A phenylalanine stands out in this site, set in a loop just after a proline and between two cysteines. It belongs to the target, a DUF1450 domain-containing protein from Eubacteriales, and the binder was an antibody Fv.

Target sequence: MSKSIRVCPFCSNVDIDKLKRIIGEENVNTGCVSACRKDKTQFFGRINGSYVMTKTEEEFFDECK

Starting binder: VH: EVKLQESGGGLVQPGGSMKLSCVASGFTSDDYLMSWVRQSPEKGLEWVAEIGPKASGGATHYAESVKGKFIISRDDSKSRLYLQMNSLRAEDTGIYYCVLVNLENPIKFYWGQGTSVTVSS VL: DIQLTQSPAFMAASPGEKVTITCSVSSSITKNTLHWYQQKSETSPKPWIYGASKLASGVPVRFSGSGSGTSYSLTISSMEAEDAATYYCQQHFWGDSTFGGGTKLEIK

All structures and binding effects here were computed with a model, not measured. Binder residues are marked HC (heavy chain) or LC (light chain) and numbered sequentially along each chain; unmarked residues are the target's. Each step was made on, and compared with, the reference, meaning the best design up to then.

In the starting design, that phenylalanine, F10, lay among HC V101, L103 and F109 of CDR-H3 and LC H92 and F93 of CDR-L3. CDR-L1 ran along the target from N13 to D17, while LC K31 and K54 formed salt bridges with D17, and LC D96 with K40.

## Step 1: HC 33 and 55

HC L33R and HC A55E together left computed binding about level. In CDR-H1, the leucine had only grazed F10, and the arginine merely brushed it and the nearby cysteines. In CDR-H2, glutamate rested on C32 as alanine had. Neither charge found a partner, and the starting design remained the reference.

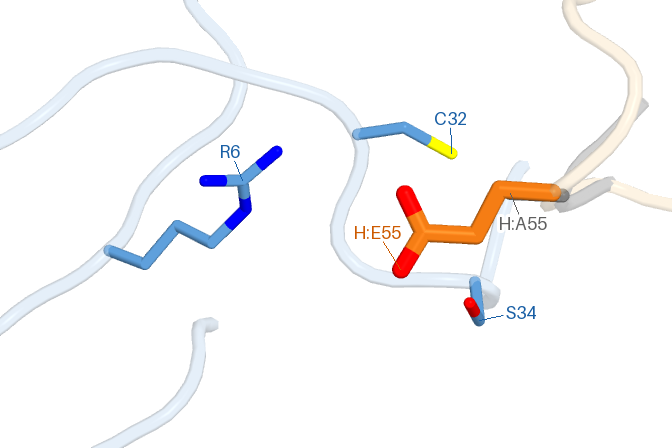
HC A55E beside R6, C32 and S34, with the old side chain gray, the new one orange and target residues blue. Throughout, dashed lines are the polar contacts of just the one model drawn; a bond that most other predictions lack is treated as absent in the text.

## Step 2: HC 101 and LC 30, 32 and 93

The swaps HC V101P, LC T30G, LC N32R and LC F93L were predicted to destabilize the complex severely and were dropped. The variant could not be placed reliably on the target, so only the old contacts offer clues. HC V101 and LC F93 had touched F10, and LC T30 and N32 had hydrogen-bonded to the target backbone at N13, V14 and I16. Disturbing both patches may have been too much, but no single swap could be blamed.

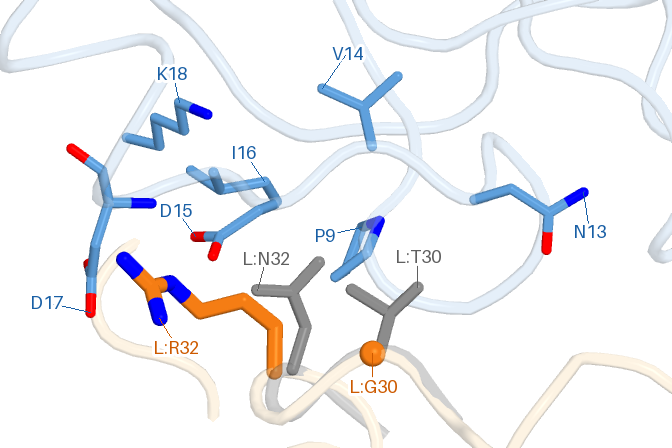
LC N32R and T30G laid onto the earlier design's pose, near target residues N13 to D17.

## Step 3: HC 101

HC V101L was predicted to be harmless, with no real gain, and was not kept. Leucine lay against F10 as valine had, suggesting room for either aliphatic side chain. Nearby, HC L33 gained contact with F10, while HC L103 lost its backbone hydrogen bond to G31.

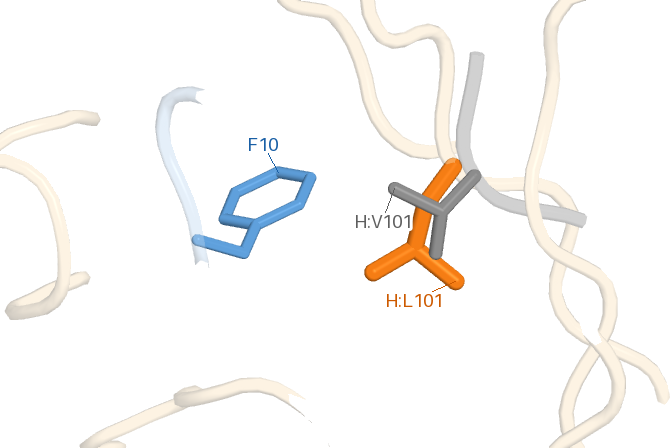
HC V101L next to target F10.

## Step 4: HC 55

With HC A55E alone, computed binding hardly moved, and the reference stood. The glutamate kept alanine's contact with C32 but formed no salt bridge, and HC D31 lost its hold on C32.

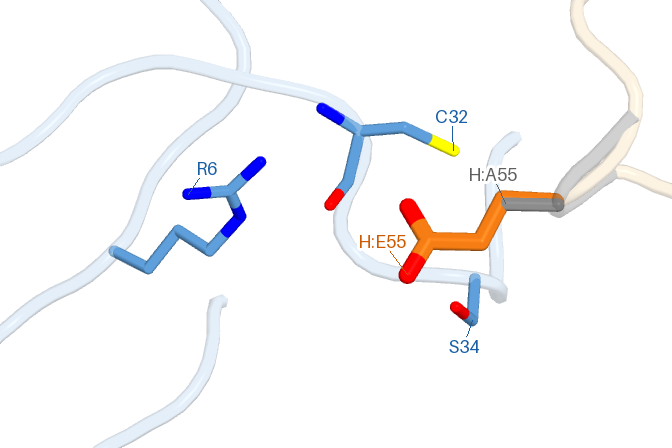
HC A55E with target R6, C32 and S34.

## Step 5: HC 107 and 109, LC 91 and 92

Combining HC I107Y, HC F109E, LC Q91D and LC H92E made computed binding go down sharply, and the set was discarded. No dependable model of the complex emerged. HC I107, HC F109 and LC H92 had all lined F10, whereas LC Q91 had scarcely reached K40. Carboxylates are costly to bury against an aromatic ring, a plausible cause, though the swaps were not separated.

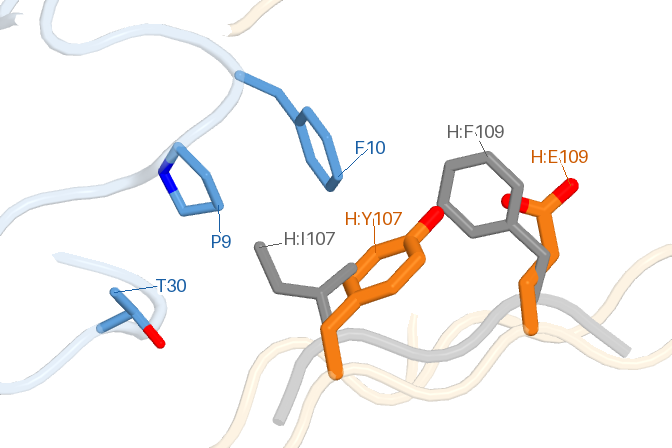
HC I107Y and F109E laid onto the earlier design's pose, with target P9, F10 and T30.

## Step 6: HC 55

HC A55V was neither superior nor inferior by the score, so alanine stayed. Valine touched C32 just as alanine did, and its extra nonpolar bulk reached nothing new.

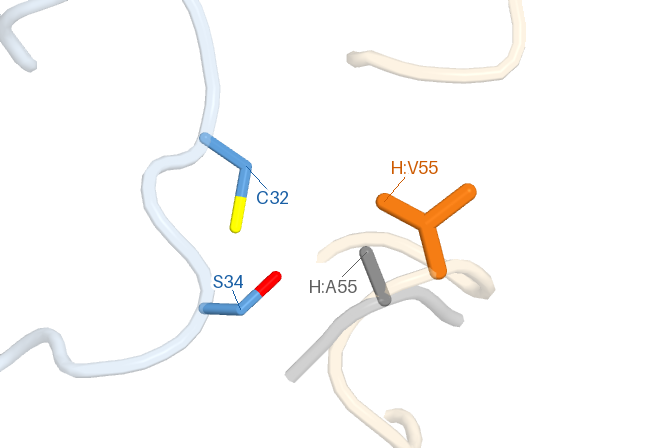
HC A55V beside target C32 and S34.

## Step 7: HC 103 and LC 95

The pair HC L103F and LC G95I was predicted to be very harmful and was set aside. The variant's position on the target was too uncertain to read. HC L103 had covered F10, G31 and C32, and the backbone of LC G95 had hydrogen-bonded to K38. Glycine permits backbone shapes that isoleucine resists, so CDR-L3 may have been distorted, although the phenylalanine could not be cleared.

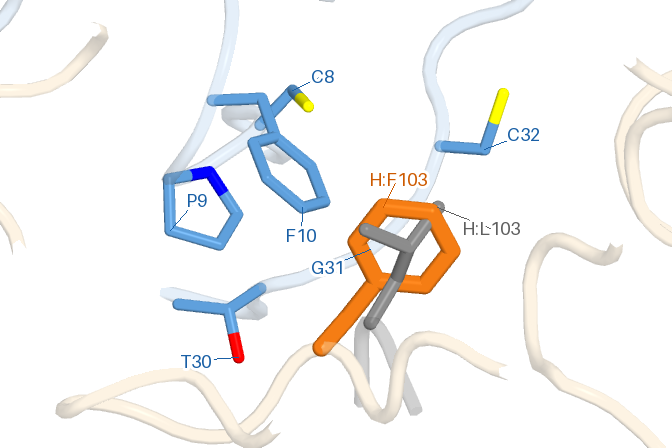
HC L103F with target C8 to F10 and T30 to C32.

## Step 8: HC 103 and LC 33

HC L103Y with LC T33Y was predicted to boost binding, and this design became the reference. HC Y103 retained leucine's contacts with F10, G31 and C32 and its backbone hydrogen bond to T30, and spread onto C8 and P9. A broad ring seemed to suit this surface of small residues, which also made ring size a less likely culprit in step 7.

LC T33 had only skimmed P9 and F10, whereas its replacement hydrogen-bonded to the N13 backbone. Elsewhere, the HC A55 backbone bonded to S34, and HC D31 lost its links to R6 and C32. This step alone could not divide the credit between the tyrosines.

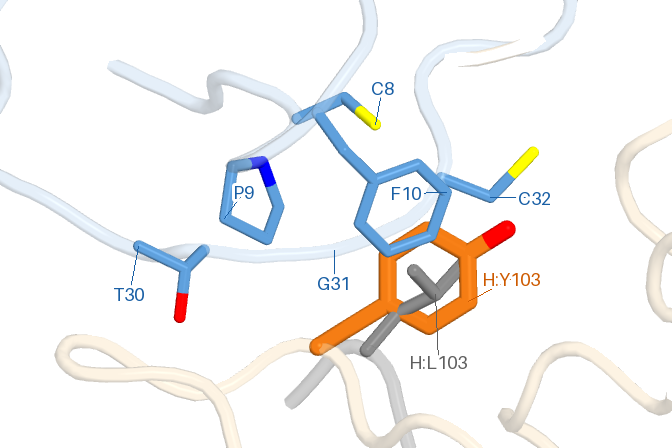
HC L103Y among target C8, P9, F10, G31 and C32.

## Step 9: HC 55 and 105

HC A55E and HC N105D were together predicted to be neutral, and neither was kept here. The glutamate now formed a salt bridge with R6. In CDR-H3, HC N105 had touched I16 and hydrogen-bonded to D17; aspartate kept the I16 contact and paired with K20, but sat close to the negative D17. Attraction and repulsion may have cancelled.

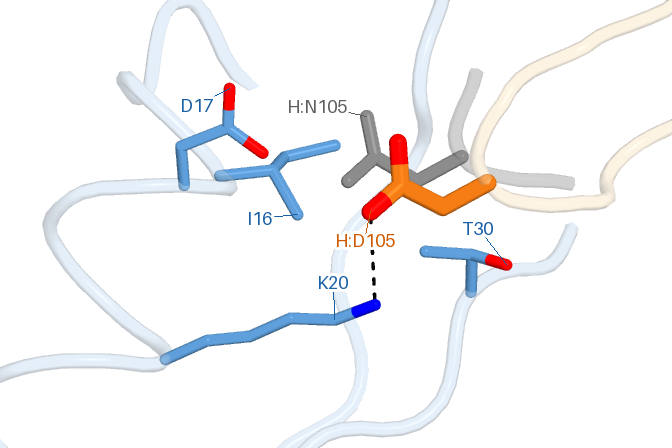
HC N105D near target I16, D17, K20 and T30.

## Step 10: HC 101, 105 and 107, LC 94

The set HC V101L, HC N105D, HC I107V and LC W94I proved superior by the score and was carried forward as the reference. HC L101 stayed on F10, and HC V107 touched both P9 and F10, where isoleucine had by then touched only P9. HC D105 again paired with K20 beside D17. LC I94 preserved tryptophan's backbone hydrogen bond to F10, while its packing moved from C36 and R37 to F10, C11 and K38.

A closer fit around F10 was a reasonable explanation. The swaps at HC 101 and 105 had appeared in neutral designs earlier, hinting at the other two, but the gain belonged to the group.

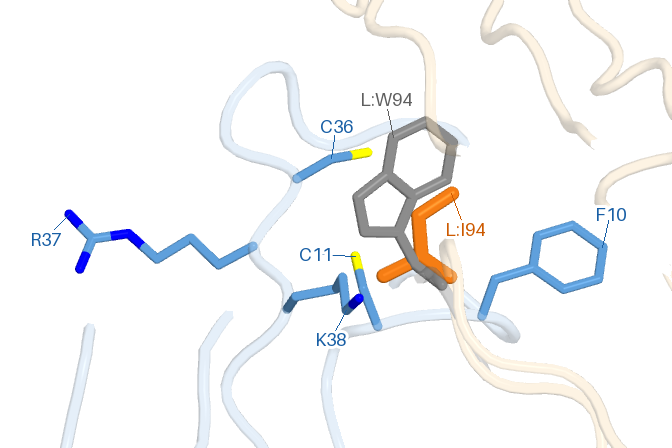
LC W94I with target F10, C11, C36, R37 and K38.

## Step 11: LC 33

LC Y33S made little difference to computed binding, and the tyrosine was retained. It had touched F10 and hydrogen-bonded to N13, while serine made no lasting contact. Those interactions were apparently dispensable here, which pointed indirectly to HC Y103 as the main contributor in step 8.

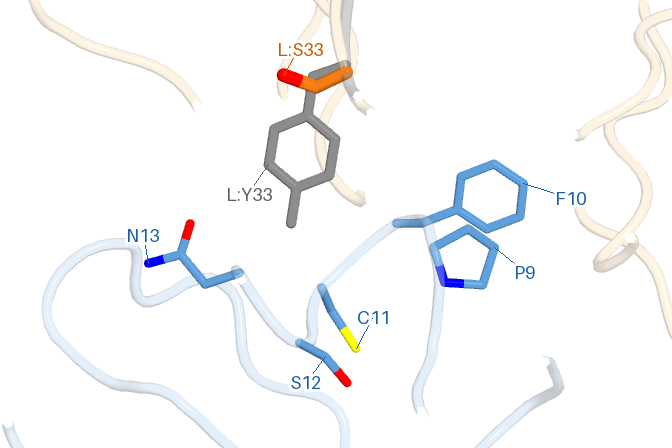
LC Y33S beside target residues P9 to N13.

## Step 12: HC 107

The single swap HC V107P was predicted to stabilize the complex, giving a new reference. Proline lay against P9 and F10 just as valine had, so the contacts did not explain the gain. Its ring restricts the backbone and may have held CDR-H3 in a suitable shape.

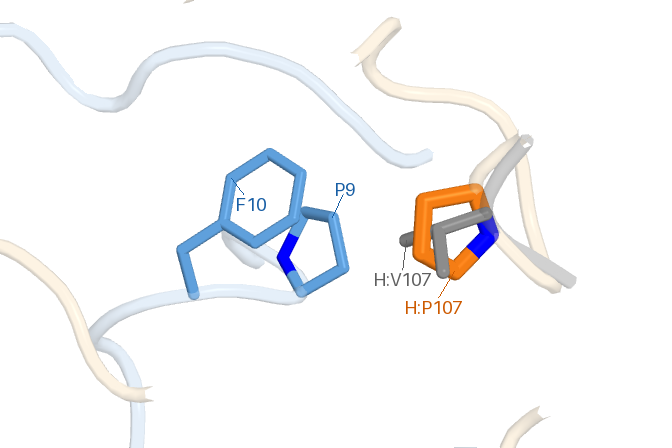
HC V107P next to target P9 and F10.

## Step 13: HC 55

On this reference, HC A55E left predicted binding essentially unchanged and was not adopted. Contact with C32 persisted, but the backbone hydrogen bond to S34 disappeared. The position again seemed indifferent to the side chains offered.

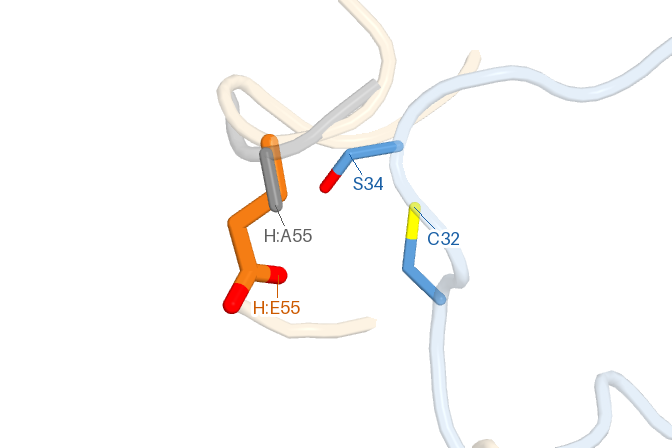
HC A55E with target C32 and S34.

## Step 14: LC 92

LC H92I came out about even by the score, so histidine remained. Isoleucine took over the contact with F10, suggesting that a ring was not required here. Small gains, such as LC N32 reaching I16, came with losses, including the hydrogen bond from LC T30 to N13.

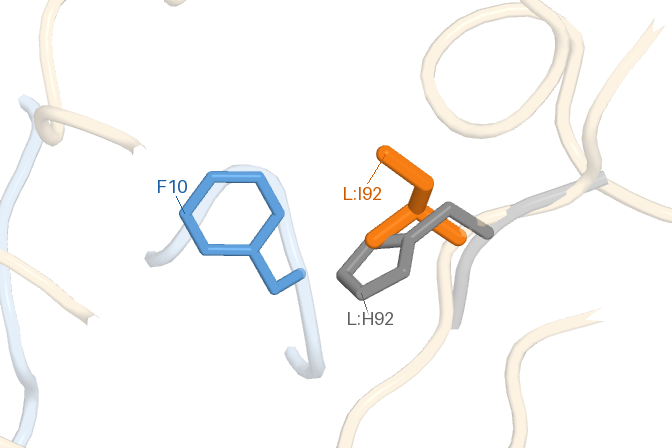
LC H92I beside target F10.

## Step 15: HC 33 and LC 93, 94 and 96

Together, HC L33F, LC F93I, LC I94M and LC D96P were predicted to diminish binding greatly, and the reference was kept. HC F33 lost leucine's contact with F10. LC F93 had spanned C11 and K38 to K40, but isoleucine reached only K40. LC M94 touched F10 and C36 without the backbone hydrogen bond to F10. Proline at LC 96 removed the K40 salt bridge, and the bond from LC G95 to K38 vanished too. Much of the CDR-L3 grip had come undone, probably explaining the fall, though no swap was isolated.

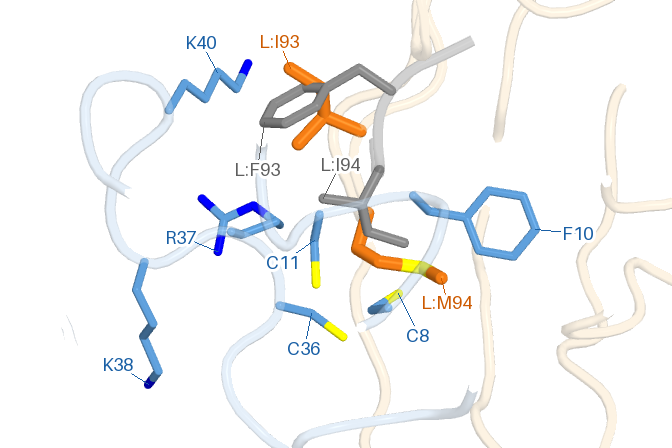
LC I94M and F93I with target F10, C11, C36, K38 and K40.

## What the target wants

The best design came from step 12. It carried HC V101L, L103Y, N105D and I107P with LC T33Y and W94I. Its modelled interface was confident, and it was far superior to the start by the score.

Final binder: VH: EVKLQESGGGLVQPGGSMKLSCVASGFTSDDYLMSWVRQSPEKGLEWVAEIGPKASGGATHYAESVKGKFIISRDDSKSRLYLQMNSLRAEDTGIYYCVLLNYEDPPKFYWGQGTSVTVSS VL: DIQLTQSPAFMAASPGEKVTITCSVSSSITKNYLHWYQQKSETSPKPWIYGASKLASGVPVRFSGSGSGTSYSLTISSMEAEDAATYYCQQHFIGDSTFGGGTKLEIK

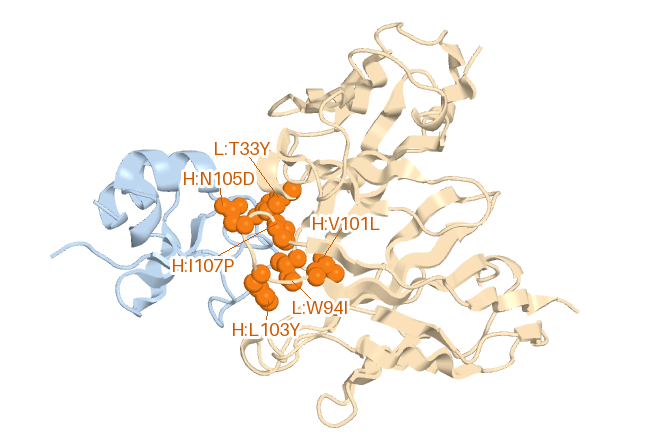
The final complex, with the target pale blue, the binder pale orange and side chains that differ from the start as orange spheres.

The predictions favored an uncharged, largely nonpolar enclosure for P9 and F10: tyrosine at HC 103, proline at HC 107, and valine or leucine at HC 101. HC L33, HC F109, histidine or isoleucine at LC 92, and LC I94 completed it. Around the rim, the best design kept LC F93, G95 and D96 against K38 to K40, LC T30 and N32 bonded to the target backbone, and LC K31 and K54 paired with D17. These were never changed singly, so their individual worth remained uncertain.

HC 55 and LC 33 tolerated the substitutions tried, and new salt bridges to R6 and K20 brought no clear predicted benefit by themselves. On the evidence of combined swaps, the predictions argued against placing acids beside F10, removing the CDR-L1 hydrogen bonds to the target backbone, or replacing LC F93, G95 and D96.